Side-chain swaps in a minibinder against an EF-hand protein

The starting design is a helical minibinder of 74 residues, modelled with its second, third and fourth helices against a eukaryotic EF-hand domain-containing protein. Every structure and binding outcome described here comes from computational prediction, not from measurement.

Target sequence: MAAAAEQLTQEQLAEFKEAFSLFDKDGDGCITTKELGTVMRSLGQNPTEAELQDMINEVDADGNGTIDFAEFLSLMARKMKDTDSEEELKEAFRVFDKDQNGFISAVELRHVMTNLGEKLTDEEVDEMIREADVDGDGQINYEEFVKMMMVK

Starting design: NEDEDEDEDEDEDNEEVQDRRFRRAYVLFIAIKNLRRRNTRGARLWARVLLKRLKKLAKKGNAAVKLIYLMALQ

In silico complex, binder last:
């Protein structure tokens, strides 16, 4: 069986372990309805306890009402088996490259940010452009975008 | 079209739609963590932008998508 955990690189496993450990402040190794409820409320939602339990049950393969690290890993790995990082990066790039000319301009960046409810100053836009390794024309091509997003 | 899942409350909560949201959410999560490690003002701005997009995905997302957002809130 190609176990879902076997399809994860050691780097991916370390990333998920680090992220999961941030929830495990009690040291019991589980995500509960309490943690999930906190996230839901941060999203502007007000779930009932039954709704939170239903959400946990969607991912809880052994039915014990919590999500342990093994279940979390299995879920992430199952969902990732069909993930093509290049395809999803191209989709992310297309959000910013409205003209589909292969570049993100300062104008396009500001436009996308307005749609997200952010108003960037010219200095902030310049800082974002400079973060990617531009060729000096104030634009970000796909290769620069990928490097910024995926290289540590 | 980039706003399809934002504007369409009629989108059914079906598995294929949620799998797409998850794939997008995962890539955004990884990018956010990488940007935070760079610790420059430009990278922090990009991370804030991507977190807002991830939040929009999580609002309509299933439990898996919401868990990704929860991981990114750190």
């Amino acid at each position: 069986m190609a176990a879902a955990a076997e399809q994860l690189t050691q780097e991916q496993l370390a990333e998920f372990k680090e992220a999961f450990s941030l929830f495990d402040k009690d040291g019991d190794g589980c995500i509960t309805t309490k943690e999930l409820g906190t996230v839901m409320r941060s999203l502007g939602q007000n779930p009932t306890e039954a709704e939170l339990q239903d959400m946990i049950n969607e991912v809880d393969a052994d039915g014990n009402g919590t999500i342990d690290f093994a279940e979390f890993l299995s879920l992430m790995a199952r969902k990732m088996k069909d993930t093509d990082s290049e395809e999803e990066l191209k989709e992310a790039f297309r959000v910013f490259d409205k003209d589909q000319n292969g570049f993100i301009s300062a104008v396009e960046l500001r436009h996308v940010m307005t749609n997200l409810g952010e108003k960037l100053t010219d200095e902030e836009v310049d800082e974002m452009i400079r973060e990617a390794d531009v060729d000096g024309d104030g634009q970000i091509n796909y290769e620069e975008f990928v490097k910024m997003m995926m290289v540590k | 079209n980039e706003d399809e899942d934002e504007d369409e409350d009629e989108d059914e909560d079906n598995e294929e739609v949620q799998d797409r949201r998850f794939r997008r959410a995962y890539v955004l999560f990884i990018a956010i963590k990488n940007l935070r490690r760079r610790n420059t003002r430009g990278a922090r701005l990009w991370a804030r932008v991507l977190l807002k997009r991830l939040k929009k995905l999580a609002k309509k997302g299933n439990a898996a998508v919401k868990l990704i957002y929860l991981m990114a809130l750190q």

Binder helix 2 runs between the two halves of the target, with Phe22 against target Met76 and Met80, and its basic residues near target glutamates. Helix 3 sets Trp46 into a hydrophobic pocket in the target's C-terminal half. Helix 4 lays Leu67, Leu70 and Met71 against the N-terminal half. Each trial alters the running best, initially this design, and is compared with it.

Trial 1. R23H/L67F is predicted to bind more tightly and becomes the running best. In helix 4, Leu67 touches target Ile31 and Ile67, whereas the phenylalanine reaches target Phe23, Met55, Ile67 and Phe72. In helix 2, His23 stays against target Thr83 and Glu88 but lacks the arginine's salt bridge. Better filling of the hydrophobic pocket is a plausible explanation, although neither swap is tested alone.

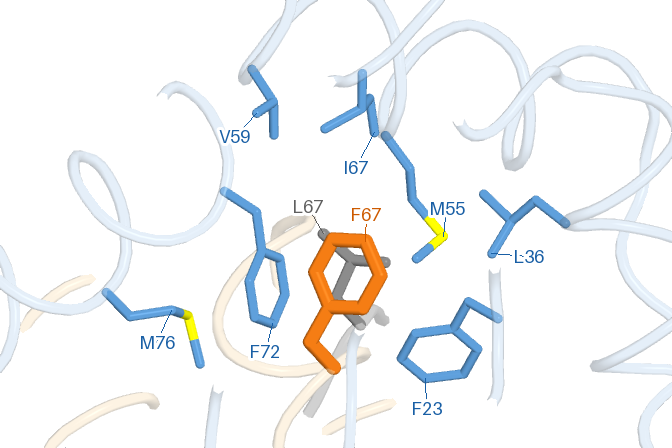
L67F among target Phe23, Met55, Ile67 and Phe72, with the old side chain in gray, the new one in orange and target residues in blue. These views use one predicted model apiece and draw its polar contacts as dashes; only those that persist from model to model count as bonds in the text.

Trial 2. V27Y/N62H/K66H/Q74P leaves computed binding about the same, and the running best stands. Tyr27 in helix 2 trades target Leu89 for Met150, and His66 keeps the lysine's contact with target Met55. Loop residue 62 loses its hydrogen bond to target Glu58, and the terminal proline leaves target Leu22. These changes appear either minor or mutually offsetting.

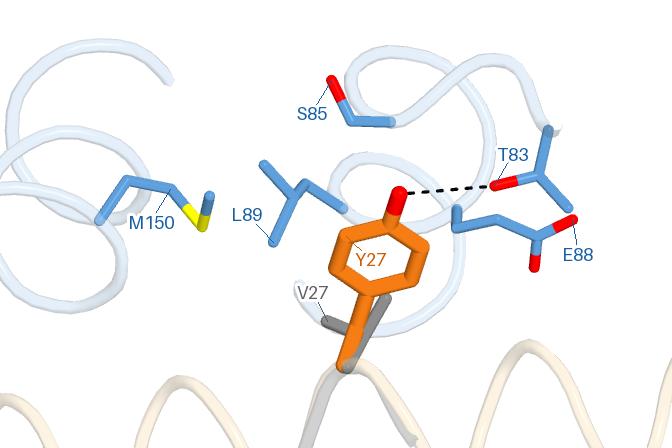
V27Y beside target Ser85, Glu88, Leu89 and Met150.

Trial 3. With F22L/A31L/A63E/F67N, computed binding goes down, and the swaps are dropped. The binder shifts, and its residue 22 leaves target Met76, Lys79 and Met80. Neither Glu63 nor Asn67 in helix 4 holds a lasting contact, though binder Leu31 adds target Leu89. Removing two aromatic rings from largely nonpolar surfaces probably costs more than that addition returns.

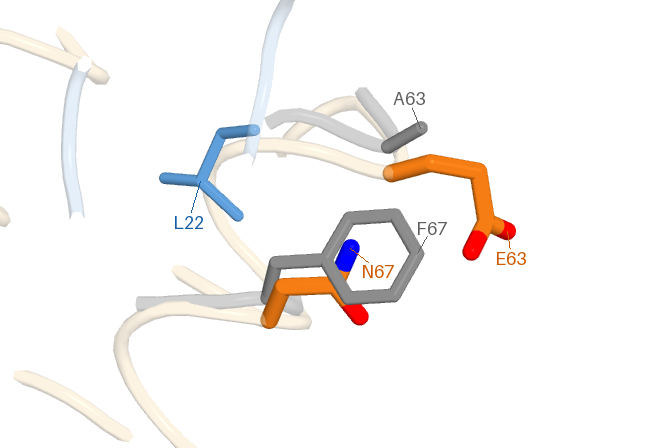
F67N and A63E near target Leu22, with the old binder superimposed on the new pose.

Trial 4. H23R/I30R/V49A/R53L is predicted to bind more tightly, and all four swaps are carried forward. In helix 2, Arg23 recovers its salt bridge to target Glu88, and Arg30 exchanges packing against target Met150 for salt bridges to Glu11 and Glu15. In helix 3, Ala49 keeps target Phe96 and Met113 while releasing Met128. Leu53 settles against target Val95, Phe96 and Leu116, a patch the arginine only grazes. The set seems to match charge to acidic surface and hydrocarbon to nonpolar surface, but the credit cannot be divided.

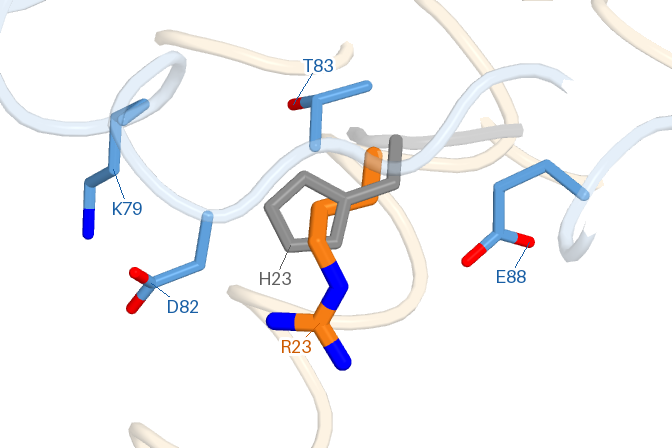
H23R beside target Asp82, Thr83 and Glu88.

Trial 5. Computed binding goes down sharply with N1Y/W46Y, which is not kept. Binder residue 1 makes no stable contact in either form, so the pocket swap is the likely cause. Tyr46 preserves the hydrogen bond to the backbone of target Met128 but no longer reaches target Phe96, Leu109 or Ile140. A smaller ring with a polar tip apparently cannot fill this cavity as the indole does.

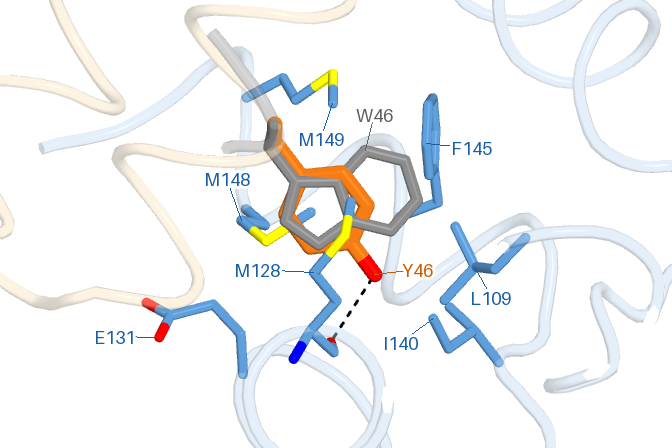
W46Y among target Leu109, Met128, Ile140 and Phe145.

Trial 6. K52Y/L70D is predicted to bind more weakly and is set aside. Tyr52 in helix 3 replaces a salt bridge to target Glu118 with a hydrogen bond. Asp70 in helix 4 gains a hydrogen bond to target Gln45 but sits, like the leucine, against target Phe23, Met40 and Leu43. Both the lost ion pair and the cost of stripping water from a carboxylate may contribute.

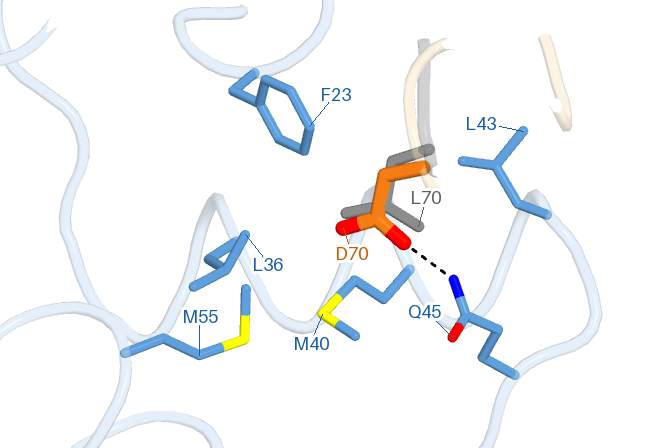
L70D among target Phe23, Met40, Leu43 and Gln45.

Trial 7. With D13N/L54I/N62E, computed binding goes up, giving a new running best. Binder positions 13 and 54 have no persistent target contact before or after. In the loop preceding helix 4, Asn62 only brushes target Glu58 and Lys79, whereas Glu62 forms a salt bridge with that lysine. This pairing may outweigh repulsion from Glu58, though indirect effects of the other swaps remain possible.

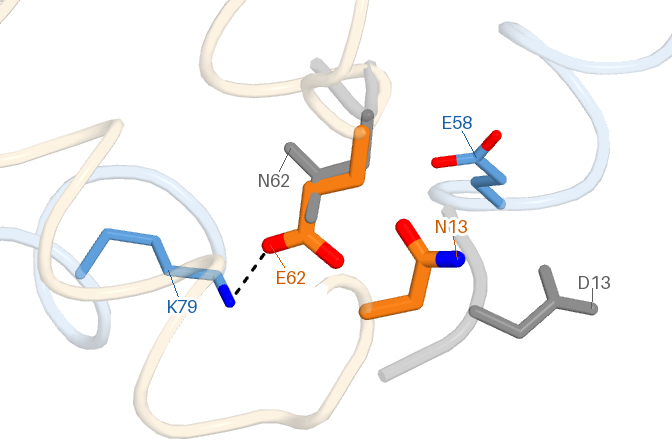
N62E and D13N, shown with target Glu58 and Lys79.

Trial 8. R30F/R41Y/Q74W is predicted to bind more weakly and is discarded. Binder Phe30 rests on target Met150 and gives up the salt bridges to Glu11 and Glu15. Tyr41, at the start of helix 3, exchanges bridges to target Glu123 and Glu127 for a hydrogen bond to Glu124. Binder Trp74 simply keeps target Leu22. Aromatic packing seems a poor return for the combined loss of charge pairs.

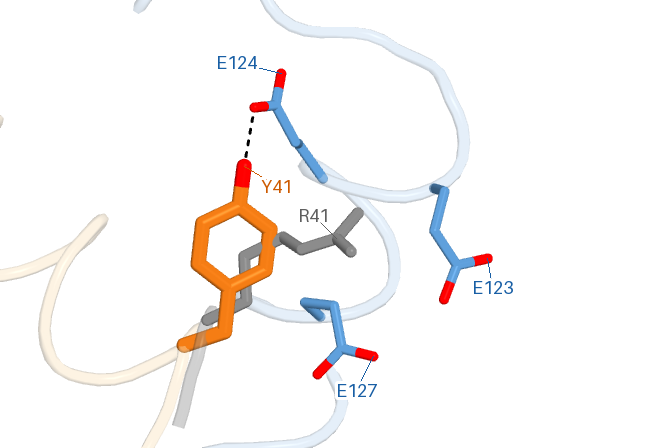
R41Y beside target Glu123, Glu124 and Glu127.

Trial 9. L35F/L45W/E62W sends computed binding down, so the running best is unchanged. Trp45 in helix 3 adds target Glu118 and Leu120, and Phe35 in helix 2 trades target Met148 for Glu131 and Phe145. However, binder Trp46 loses Phe145, binder Asn34 loses its hydrogen bonds to the target backbone, and Trp62 cannot form the salt bridge to target Lys79. The added bulk may displace well-seated neighbours.

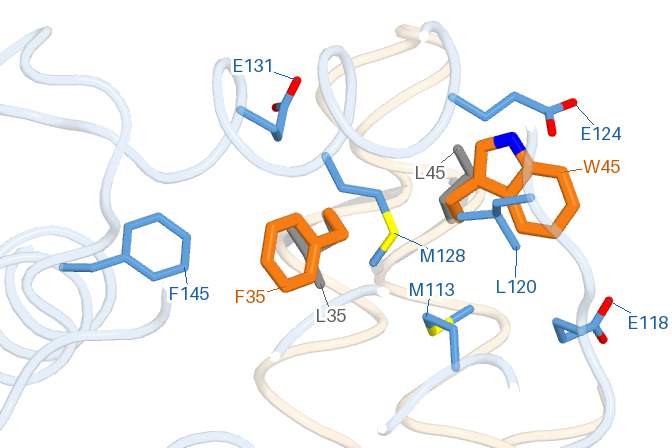
L45W and L35F among target Leu120, Met128, Glu131 and Phe145.

Trial 10. K33N/R38H/R41H/L45I makes little difference to computed binding and is not adopted. Binder positions 33, 38 and 41 lose their salt bridges, but His38 and His41 hydrogen-bond to target Glu131 and Glu127, respectively. Binder Ile45 keeps target Glu124 and Met128 and adds Leu120. These particular bridges seem replaceable when other contacts take over.

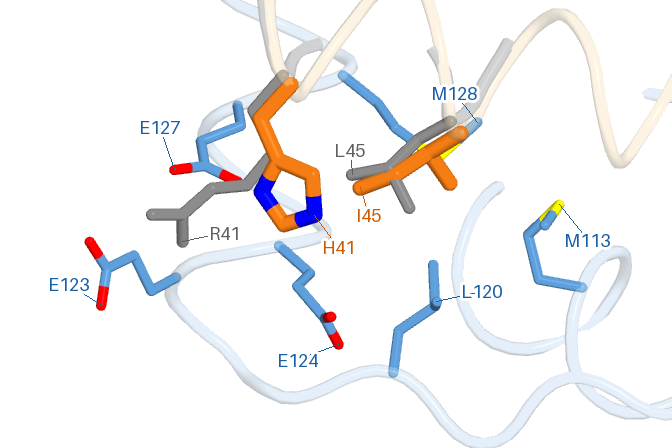
L45I and R41H beside target Leu120, Glu124, Glu127 and Met128.

Trial 11. V27E/A49M/K66R is predicted to bind more weakly and is dropped. Binder Glu27 hydrogen-bonds to target Ser85 but brings negative charge beside Glu88 and Leu89. Binder Met49 regains target Met128, and Arg66 stays on target Met55. Elsewhere, binder Asn34 and Arg38 each lose a hydrogen bond to the target backbone. Charge mismatch at 27 and crowding at 49 are both possible causes.

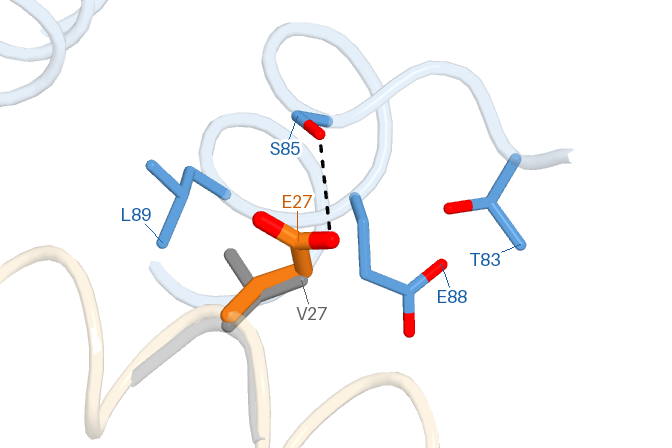
V27E beside target Ser85, Glu88 and Leu89.

Trial 12. Computed binding is about level after R24N/Y69S, and the running best stays. Asn24 in helix 2 replaces salt bridges to target Glu88 and Glu91 with a hydrogen bond to Glu88, while Ser69 in helix 4 loses touch with target Gln45. Neither original side chain appears essential.

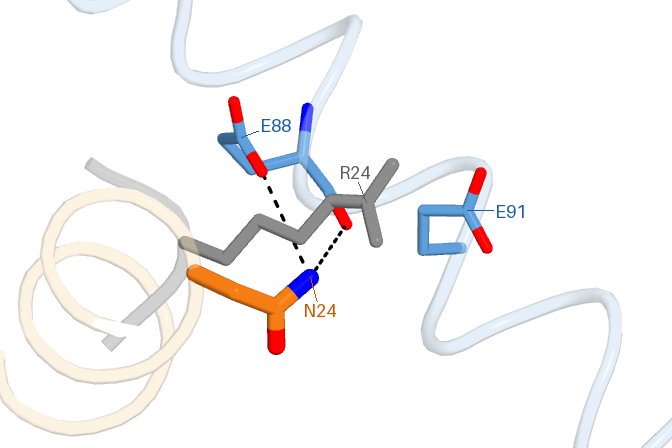
R24N beside target Glu88 and Glu91.

Trial 13. For L45F/L50H, computed binding goes down, and neither swap is kept. Binder Phe45 adds target Leu120 and His50 adds target Phe96, yet binder Leu35 and Trp46 both lose target Met149. A larger ring at 45 or a polar one at 50 may disturb the packing around the tryptophan.

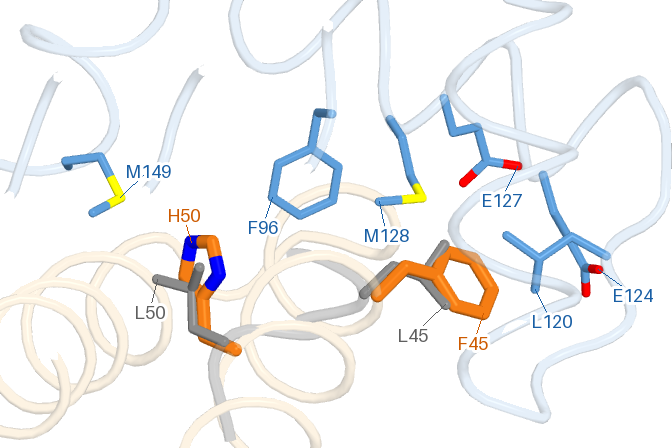
L45F and L50H among target Phe96, Leu120, Met128 and Met149.

Trial 14. D19Q/A64S/Y69R is predicted to bind about as tightly as the running best, which is retained. Gln19 in helix 2 trades a salt bridge with target Lys79 for a hydrogen bond to its backbone. In helix 4, Ser64 keeps target Leu75 and adds Lys79, and Arg69 hydrogen-bonds to target Gln45. Binder Arg23 loses its bridge to target Glu88. The polar gains and losses seem to balance.

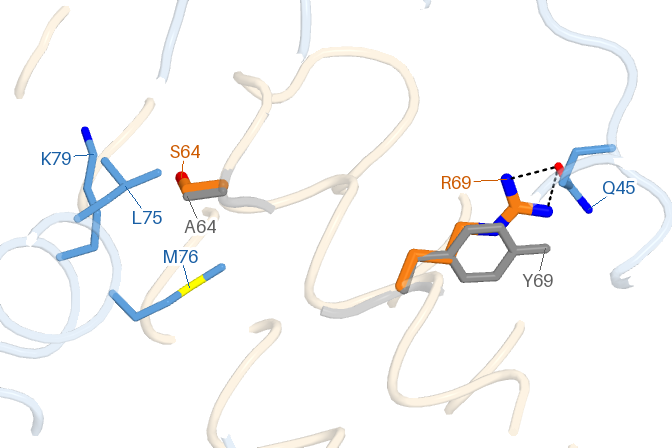
A64S and Y69R with target Gln45, Leu75 and Lys79.

Trial 15. R37W/R41V/L70M leaves computed binding essentially unchanged and is not carried forward. Trp37 in helix 2 lies against target Lys152, as the arginine does. Binder Val41 still touches target Glu127 without any salt bridge, again suggesting that charge at 41 is dispensable. Binder Met70 loses target Leu43 but keeps a nonpolar group against Phe23 and Met40.

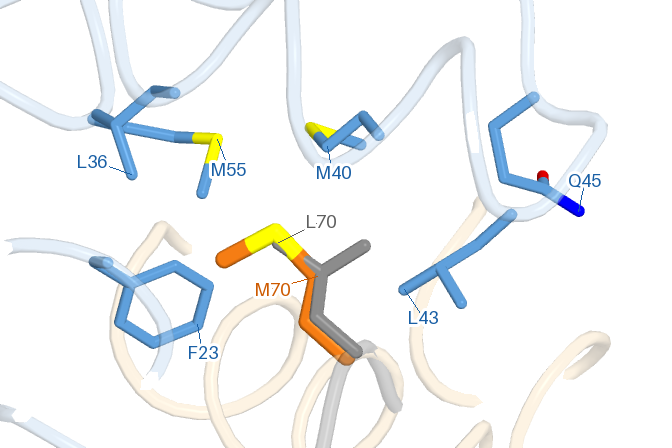
L70M among target Phe23, Met40 and Leu43.

Trial 16. With E15P/N39G/L50I/E62D, computed binding holds steady, and the running best stands. Binder positions 15 and 39 make no lasting target contact in either form. Binder Ile50 keeps target Met149, and Asp62 keeps the salt bridge to target Lys79. Conserved chemistry at both contact sites probably explains the tolerance.

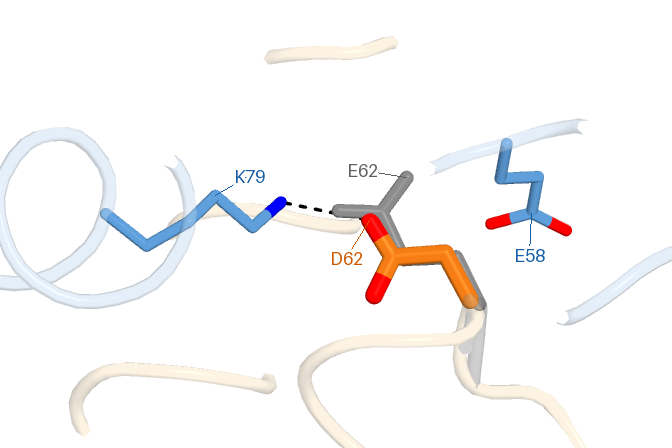
E62D beside target Glu58 and Lys79.

Trial 17. R38A/R41F/A49Y is predicted to bind far more weakly and is discarded. Binder Ala38 loses both the salt bridge and the hydrogen bond to target Glu131, and Phe41 forfeits the bridges to target Glu123 and Glu127. Binder Tyr49 adds target Leu116 at a site where alanine already meets Phe96 and Met113, and several helix 2 contacts rearrange. Crowding at 49, compounded by lost polar contacts, is a reasonable inference.

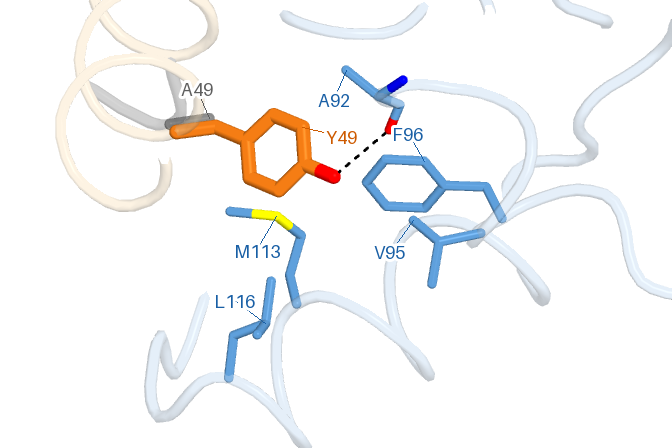
A49Y among target Phe96, Met113 and Leu116.

Trial 18. Computed binding goes down with V27Y/K52R/Q74Y, which is not kept. Binder Tyr27 exchanges target Leu89 for Thr83, Arg52 preserves the salt bridge to target Glu118, and Tyr74 remains on target Leu22. Since V27Y also appears in the neutral trial 2, the contacts offer no clear explanation.

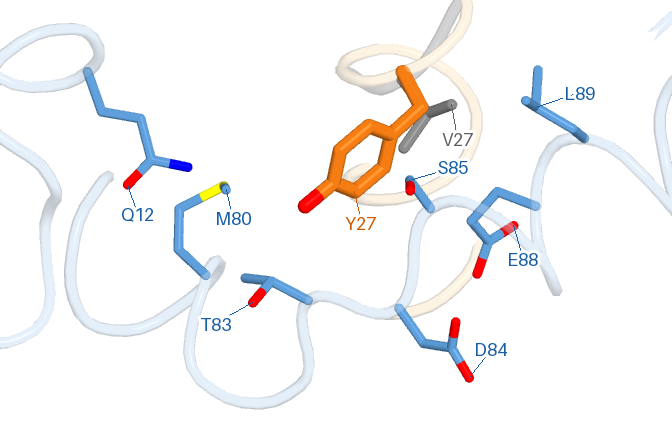
V27Y beside target Thr83, Ser85, Glu88 and Leu89.

The overall best is the design from trial 7, which differs from the start by D13N/I30R/V49A/R53L/L54I/N62E/L67F. It is predicted to bind far more tightly than the starting design, and its interface is modelled with confidence.

Final design: NEDEDEDEDEDENNEEVQDRRFRRAYVLFRAIKNLRRRNTRGARLWARALLKLIKKLAKKGEAAVKFIYLMALQ

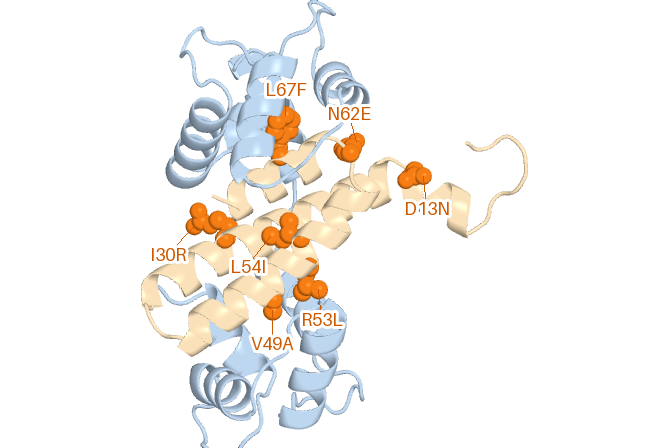
The final complex, with the target in pale blue, the binder in pale orange and side chains that differ from the start as orange spheres.

The predictions favor a hydrophobic anchor in each half of the target. The best supported is binder Trp46, in the pocket lined by target Phe96, Leu109, Met128 and Ile140. The other is binder Phe67, against target Phe23, Met55 and Phe72. Around them, the favored binder has phenylalanine at 22, alanine at 49 and medium-sized nonpolar side chains at 35, 45, 50, 53 and 70.

Among polar contacts, the predictions favor binder Arg30 facing target Glu11 and Glu15, an acidic residue at 62 facing target Lys79, and a hydrogen-bond donor at 38 for target Glu131. Binder positions 19, 24, 33, 37, 41 and 69 appear more permissive. Changes to avoid are a smaller ring at 46, large rings at 35, 45 or 49, and polar or charged groups at 50, 67 or 70. Because every trial combines swaps, these preferences for single positions remain inferences.